Mutating an antibody Fv against a TraR/DksA family transcriptional regulator

The starting design is an antibody Fv that sits across a loop and the neighbouring helices of its target, a TraR/DksA family transcriptional regulator. Nothing here has been tested in the laboratory, and all structures and effects on binding are computed predictions.

Target sequence: MNSDRLETIRATLLLRQQELQEQARAGAEDEKPVELDQQRVGRLSRMDAMQAQAMSSEIGRRREVELARIGSALGRIDSGDYGYCVRCEEEIGEKRLEIDPAAPLCVDCAQRSENRGR

Starting design: VH: EVQLVESGGGLVKPGGSLRLSCAASGFTIISYSMHWVRQTPEKRLEWVATIMPFLGYTYFPDSVKGRFTISRDNAKNSLYLQMNSLRAEDTAVYYCARTVRYGSSGIVIPMDVWGQGTTVTVSS VL: DIVMTQTPLSLSVTPGQPASISCKSSQRLLNSNGNNRLNWYLQKPGQSPQLLIYYASERFSGVPDRFSGSGSGTDFTLKISRVEAEDVGVYYCMQNLDGLRTFGGGTKVEIK

Predicted starting complex, target first:
Amino acid sequence: MNSDRLETIRATLLLRQQELQEQARAGAEDEKPVELDQQRVGRLSRMDAMQAQAMSSEIGRRREVELARIGSALGRIDSGDYGYCVRCEEEIGEKRLEIDPAAPLCVDCAQRSENRGR
Amino acid sequence: EVQLVESGGGLVKPGGSLRLSCAASGFTIISYSMHWVRQTPEKRLEWVATIMPFLGYTYFPDSVKGRFTISRDNAKNSLYLQMNSLRAEDTAVYYCARTVRYGSSGIVIPMDVWGQGTTVTVSS
Amino acid sequence: DIVMTQTPLSLSVTPGQPASISCKSSQRLLNSNGNNRLNWYLQKPGQSPQLLIYYASERFSGVPDRFSGSGSGTDFTLKISRVEAEDVGVYYCMQNLDGLRTFGGGTKVEIK
Repeated sequence: MNSDRLETIRATLLLRQQELQEQARAGAEDEKPVELDQQRVGRLSRMDAMQAQAMSSEIGRRREVELARIGSALGRIDSGDYGYCVRCEEEIGEKRLEIDPAAPLCVDCAQRSENRGR
Repeated sequence: EVQLVESGGGLVKPGGSLRLSCAASGFTIISYSMHWVRQTPEKRLEWVATIMPFLGYTYFPDSVKGRFTISRDNAKNSLYLQMNSLRAEDTAVYYCARTVRYGSSGIVIPMDVWGQGTTVTVSS
Repeated sequence: DIVMTQTPLSLSVTPGQPASISCKSSQRLLNSNGNNRLNWYLQKPGQSPQLLIYYASERFSGVPDRFSGSGSGTDFTLKISRVEAEDVGVYYCMQNLDGLRTFGGGTKVEIK
């Protein structure tokens, strides 16, 4: 993979990283506990508020996973290892990297990992 | 000249620990995938550990996962295998091996260089 | 794990005659890039293993052209067109498809 393409990929990953870090700052405010006035709020309204809190917490956890993937991919660009499967060393397909530039695994290894439950 | 030399083998009791070393010369160990492969008394070959270039992702088969760790010291250009909770079935000759990946072509040449091996015997 | 089965377990070959060794995998070794991740090694008496063939059919540097590999998917063959005295040893296939490397049980080749 030539240096111009690697710099394009680096820029894409850095922009994505910045976007997720901004969302993390905003999301921290949404994860605060919901305070309910039980005398004025019906049972269904309490259930809706608790469900929204759980979704906000799950969004935050998924964001942290993606940030870790991006950080690792940036590290592989810096070390000269980007574009190769970190498990079997096979070249990762270009279409896979176009869809997911942070992908660490080739299709075969990713499929194997999913079958084993990670 | 590319060369790998293992050391640290010996006799150890079940439940014990042992650390194997592999000294590399003629190439820089951080730039290559490095492996440990063992050969049992029945002459079966069994892969037991890999460390990937640079960032150093590690991989193990289920038979040794949690008991063995692989590491390297880039300043000494050396690879290590830490073996804990040893069992009789871990008795083997242990080899270190190198894999080459050519960056321009993407060709992988697996375990193109092996050391001479070091013997580990796990016995009461 | 991918199980690698070699046959025969041993061969006794008259010098100058051909030899053929089979390796079967429990799963297809052809990856998404079109590469068969199957390799062959020879361990001569008293020596460590040495690479002969990678990607099922590519001879490693310095390996004589009397060695050839063939096959795809799950069925692979190593052929020695004319066995010589220095070819004595144990031959192993190895798969490296998905990062969990496994070896075949070995085939011992002797001169009779």

Residues are numbered sequentially along each chain, without an antibody numbering scheme. The heavy chain's CDR-H2 loop lies against target Arg76, Ser79 and Val86, while CDR-H3 meets target Asp81, Tyr84 and Glu89. The light chain's CDR-L1 gathers around target Glu90 and Asp108, and CDR-L3 reaches target Arg87, Glu89 and Arg112.

1. What happens on mutating heavy-chain tyrosine 102 to tryptophan? Result: the mutation is predicted to be tolerated, with no gain, so the starting design stays. Tyr102, in CDR-H3, only grazes target Tyr84, and the larger ring finds no lasting contact.

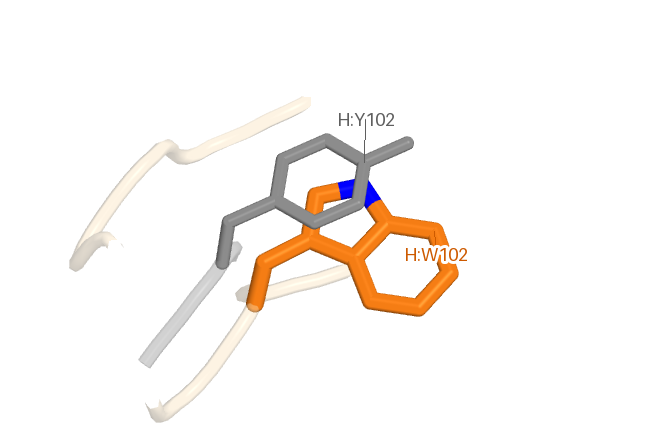
Heavy-chain tyrosine 102 to tryptophan, with the old side chain gray and the new one orange; target residues, blue in close-ups, are too distant to be drawn here. Here and below, any dashes link polar atoms that lie close in one sampled model; the text goes by what most predictions agree on, which may be fewer bonds.

2. How does light-chain asparagine 31 to aspartate fare? Result: it ranks far worse than the starting design and is dropped. Asn31, in CDR-L1, rests against target Glu90 and hydrogen bonds to it. The variant cannot be placed reliably, so its contacts are unknown. A likely problem is that a hydrogen-bond donor gives way to a negative charge beside an acidic residue.

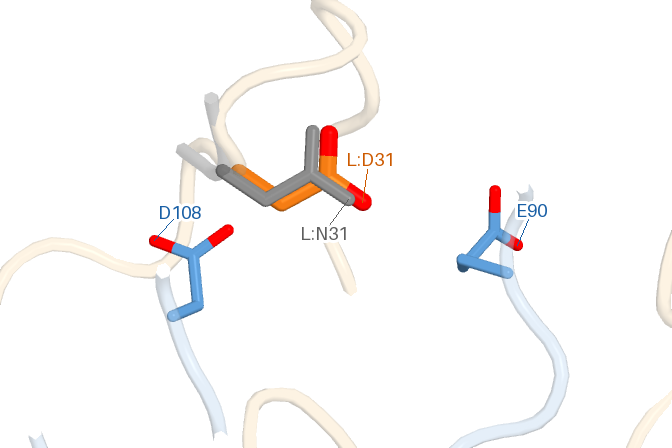
Light-chain asparagine 31 to aspartate, with target Glu90 and Asp108.

3. What does light-chain leucine 100 to threonine do? Result: the ranking hardly moves, and leucine stays. Leu100, in CDR-L3, brushes target Arg87 and Arg116, while threonine brushes only Arg87. Elsewhere, heavy-chain Arg101 comes to lie against target Glu89, without evident benefit.

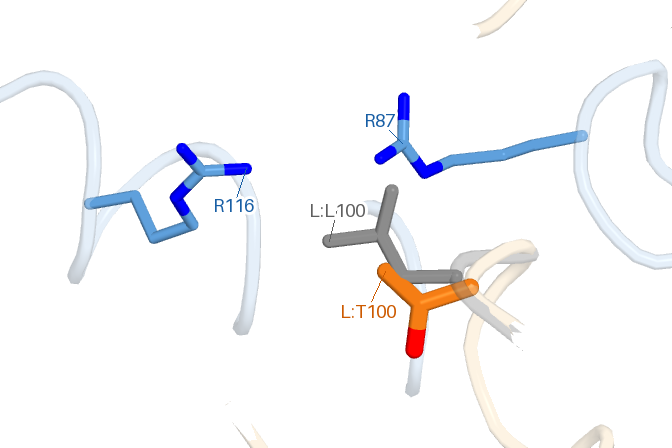
Light-chain leucine 100 to threonine, with target Arg87 and Arg116.

4. What follows from heavy-chain tyrosine 57 to phenylalanine? Result: it is predicted to be tolerated, ranking about level, and is not kept. Both rings contact target Val86 from CDR-H2, but removing the hydroxyl removes hydrogen bonds to target Ser72 and Arg76. These bonds seem to add little, perhaps because water can replace them.

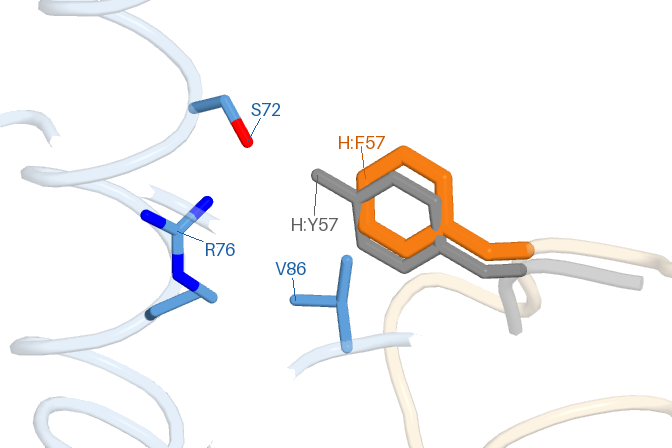
Heavy-chain tyrosine 57 to phenylalanine, with target Ser72, Arg76 and Val86.

5. How does light-chain leucine 97 to tyrosine compare? Result: it ranks better and becomes the best design so far. Leu97, in CDR-L3, scarcely reaches target Cys88 and Cys109. Tyrosine lies against target Asp108 and hydrogen bonds to it. Its longer reach and donor hydroxyl plausibly suit this acidic spot.

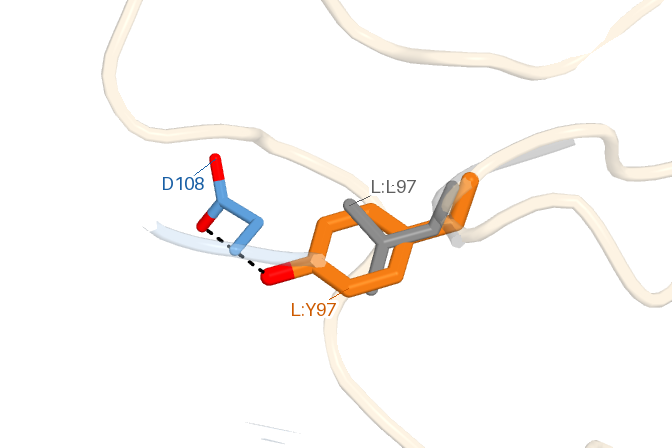
Light-chain leucine 97 to tyrosine, with target Asp108.

6. What comes of pairing heavy-chain tyrosine 102 to isoleucine with light-chain glycine 99 to glutamate? Result: the pair is predicted to be advantageous, and both mutations are carried forward. Ile102 gives up a faint contact with target Tyr84 and makes no steady replacement. In CDR-L3, Gly99 only skims target Arg87 and Cys88, whereas Glu99 lies along Arg87 and forms salt bridges with it and target Arg116. Nearby, light-chain Gln27 gains a hydrogen bond to target Arg112, and light-chain Tyr97 settles against that arginine. Light-chain Asp98 trades its backbone hydrogen bond to target Arg87 for a salt bridge with target Arg116. Charge pairing is a plausible explanation, though neither mutation is tested alone.

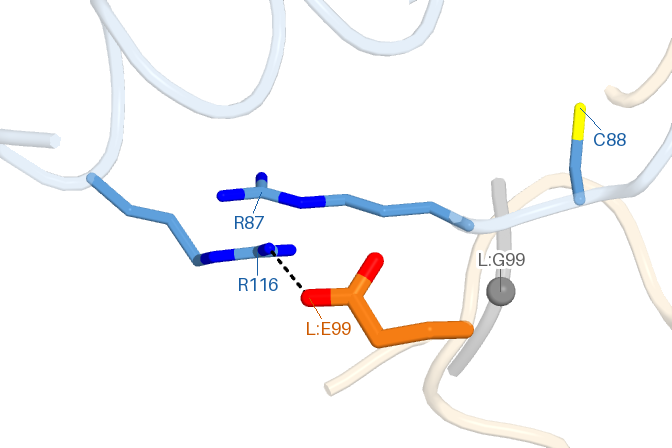
Light-chain glycine 99 to glutamate, with target Arg87, Cys88 and Arg116.

7. What happens with heavy-chain proline 53 to leucine plus light-chain serine 32 to arginine? Result: the pair ranks far worse than the best design so far and is discarded. Pro53, in CDR-H2, grazes target Asp81 and Glu89, while leucine sits more fully against Asp81. In CDR-L1, Arg32 contacts target Val107 and Asp108 and keeps the backbone hydrogen bond to Asp108, but serine's side-chain bond is gone. Light-chain Asn35 and Arg37 also close in on target Glu90. Losing serine's bond or proline's rigidity could be responsible, and the trial cannot separate them.

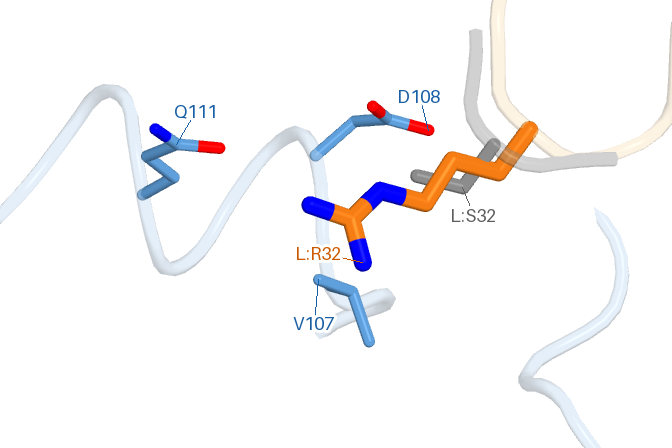
Light-chain serine 32 to arginine, with target Val107, Asp108 and Gln111.

8. How do heavy-chain phenylalanine 54 to leucine and light-chain glutamate 99 to tryptophan fare together? Result: they are predicted to be severely damaging, and neither is kept. Leu54, in CDR-H2, preserves phenylalanine's contacts with target Ser79 and Asp81. Trp99 still leans on target Arg87 but loses the salt bridges to it and target Arg116, and light-chain Asp98 also loses its bridge to Arg116. The missing charge pairs are a likely cause, although removing the Phe54 ring may contribute.

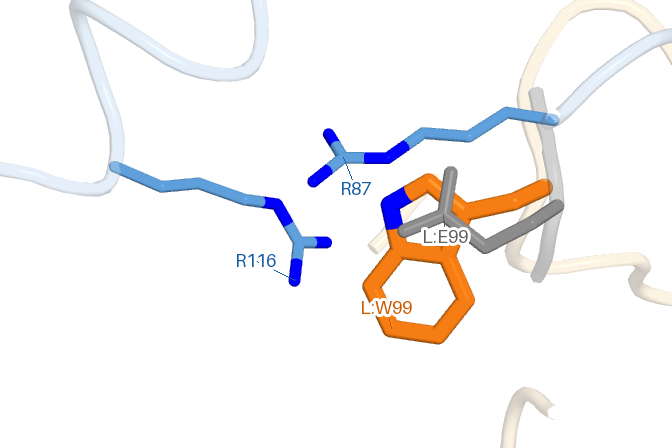
Light-chain glutamate 99 to tryptophan, with target Arg87 and Arg116.

9. What is the effect of heavy-chain tyrosine 57 to serine? Result: the design ranks about the same, so tyrosine remains. Serine loses the hydrogen bond to target Ser72 and the contact with target Val86, while light-chain Leu100 gains contact with target Arg116. Together with trial 4, this suggests that neither the hydroxyl nor the ring is essential.

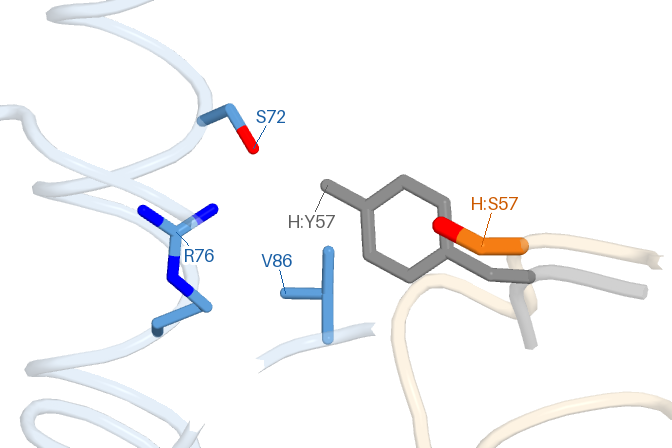
Heavy-chain tyrosine 57 to serine, with target Ser72, Arg76 and Val86.

10. What does heavy-chain arginine 101 to isoleucine do? Result: it ranks far worse, and arginine is retained. Arg101, in CDR-H3, forms a salt bridge with target Asp81 and rests on target Tyr84. Isoleucine contacts target Tyr84 and Glu89, and light-chain Arg101, a different residue, gains a hydrogen bond to the backbone of target Arg87. These contacts apparently cannot replace a positive charge among acidic neighbours.

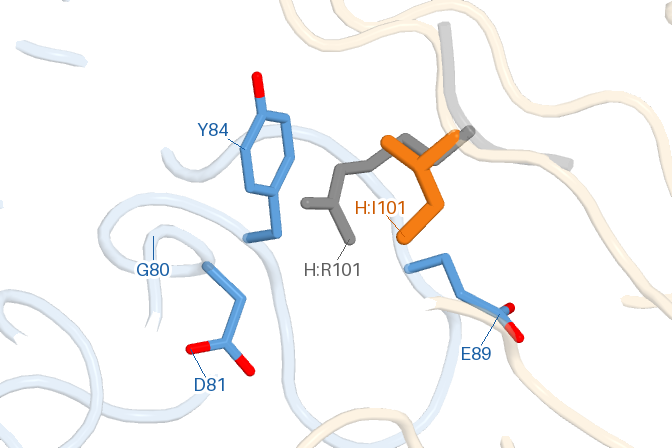
Heavy-chain arginine 101 to isoleucine, with target Gly80, Asp81, Tyr84 and Glu89.

11. What follows from light-chain aspartate 98 to serine? Result: the mutation is predicted to be tolerated, but brings no gain and is left behind. Asp98, in CDR-L3, forms salt bridges with target Arg112 and Arg116. Serine merely brushes Arg112, and light-chain Gln27 loses its hydrogen bond to that residue. However, light-chain Glu99 picks up a salt bridge to Arg112, so one acid may cover for its neighbour.

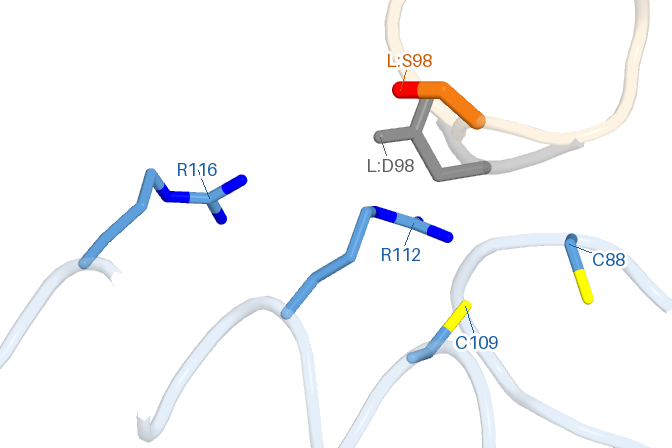
Light-chain aspartate 98 to serine, with target Cys88, Cys109, Arg112 and Arg116.

12. How does light-chain asparagine 31 to lysine fare? Result: it is predicted to be advantageous and joins the best design so far. Lysine gives up asparagine's hydrogen bond and contact with target Glu90 and lies against target Asp108. No salt bridge is seen, but its positive charge may suit this acidic patch. Other shifts complicate the explanation. Heavy-chain Leu55 meets target Gly75, and heavy-chain Asp62 forms a salt bridge with target Arg118, which also comes near the like charge of heavy-chain Lys65. Light-chain Asn33 loses its packing against target Glu90 and its bond to the backbone of target Glu91, and light-chain Tyr97 loses its hydrogen bond to target Asp108.

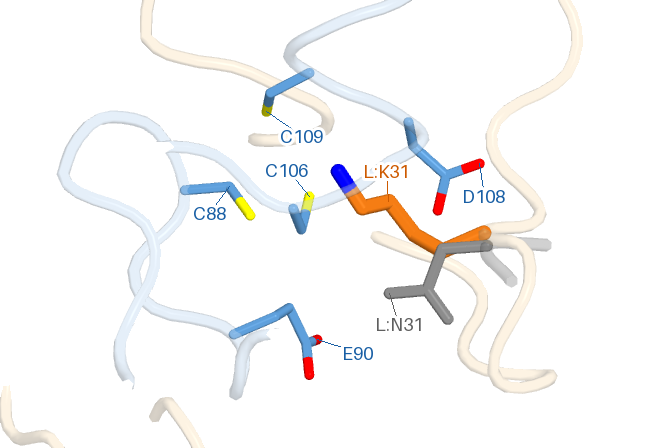
Light-chain asparagine 31 to lysine, with target Cys88, Glu90, Cys106, Asp108 and Cys109.

13. What comes of light-chain asparagine 35 to glutamate? Result: the variant ranks worse and is set aside. Asn35, in CDR-L1, hydrogen bonds to target Glu90, whereas glutamate holds no stable contact. A carboxylate cannot donate that bond and is probably repelled by Glu90.

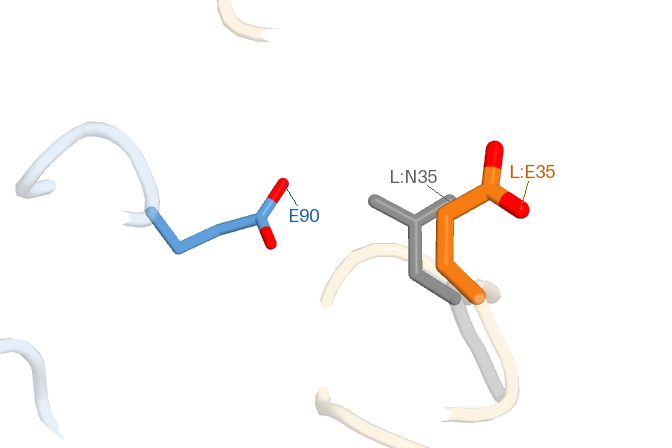
Light-chain asparagine 35 to glutamate, with target Glu90.

14. What is the effect of light-chain lysine 31 to leucine? Result: it is predicted to be highly damaging, so lysine stays. Leucine keeps the contact with target Asp108 and adds one with target Glu90, and light-chain Tyr97 gains hydrogen bonds to target Arg112. The heavy-chain contacts with target Gly75 and Arg118 gained in trial 12 disappear. Across the variants at position 31, this acidic patch appears to prefer a positive charge, accept a neutral donor, and disfavor acidic or nonpolar groups.

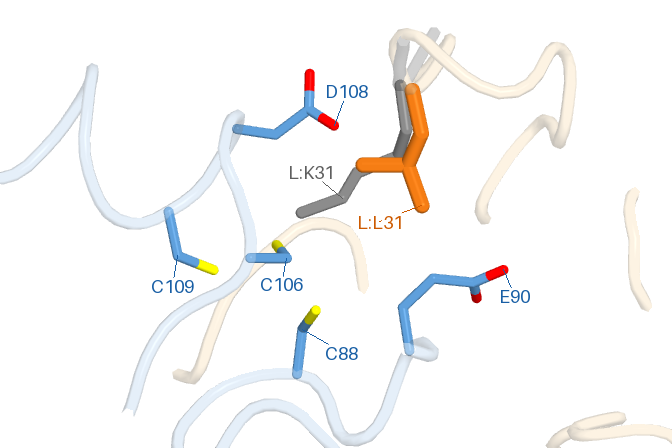
Light-chain lysine 31 to leucine, with target Cys88, Glu90, Cys106, Asp108 and Cys109.

15. How does heavy-chain arginine 101 to aspartate compare? Result: it ranks far worse and is not adopted. In the best design so far, this arginine forms salt bridges with target Asp81 and Glu89 and lies against target Tyr84 and Glu89. The variant has no dependable modelled placement, so repulsion between acids is an inference. A need for positive charge here would also fit the isoleucine result.

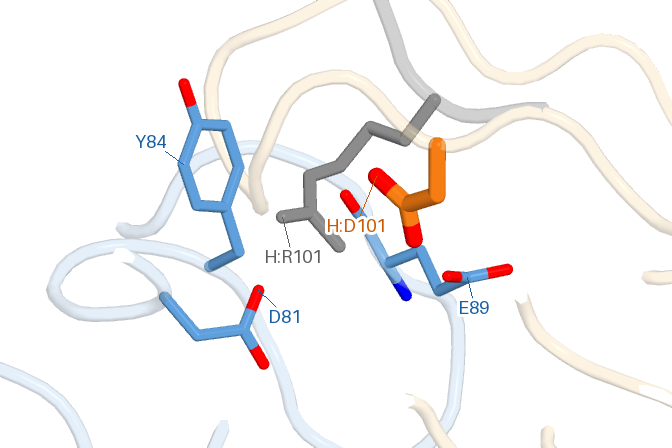
Heavy-chain arginine 101 to aspartate, laid onto the earlier design's pose, with target Asp81, Tyr84 and Glu89.

The best design overall carries heavy-chain tyrosine 102 to isoleucine, with light-chain asparagine 31 to lysine, leucine 97 to tyrosine and glycine 99 to glutamate. It ranks far better than the starting design, and its interface is predicted with moderate confidence.

Final design: VH: EVQLVESGGGLVKPGGSLRLSCAASGFTIISYSMHWVRQTPEKRLEWVATIMPFLGYTYFPDSVKGRFTISRDNAKNSLYLQMNSLRAEDTAVYYCARTVRIGSSGIVIPMDVWGQGTTVTVSS VL: DIVMTQTPLSLSVTPGQPASISCKSSQRLLKSNGNNRLNWYLQKPGQSPQLLIYYASERFSGVPDRFSGSGSGTDFTLKISRVEAEDVGVYYCMQNYDELRTFGGGTKVEIK

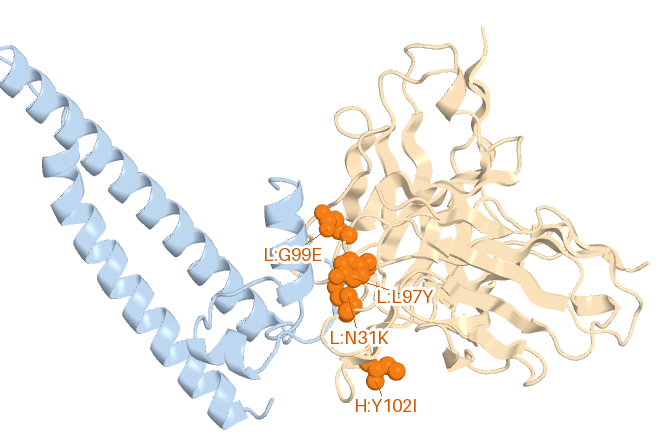
The whole final complex, with the target pale blue, the binder pale orange and the side chains that differ from the start as orange spheres.

Against this target, the predictions favor complementing charge patch by patch. The acidic areas suit arginine at heavy-chain 101, facing target Asp81 and Glu89, and lysine at light-chain 31, beside target Asp108, along with a hydrogen-bond donor at light-chain 35 for target Glu90. The basic area of target Arg87, Arg112 and Arg116 appears to suit glutamate at light-chain 99, although that evidence comes from paired mutations. With that glutamate present, light-chain 98 need not be acidic. Tyrosine is favored over leucine at light-chain 97, where it ends up against target Arg112.

Heavy-chain 57 and 102 and light-chain 100 accommodate the substitutions tried. The predictions disfavor acids at light-chain 31 and 35 and heavy-chain 101, and nonpolar replacements at light-chain 31 and heavy-chain 101, even when these add contacts. They also argue for caution in changing heavy-chain Pro53 and Phe54 or light-chain Ser32 and Glu99, whose replacements rank far worse in the pairs tested.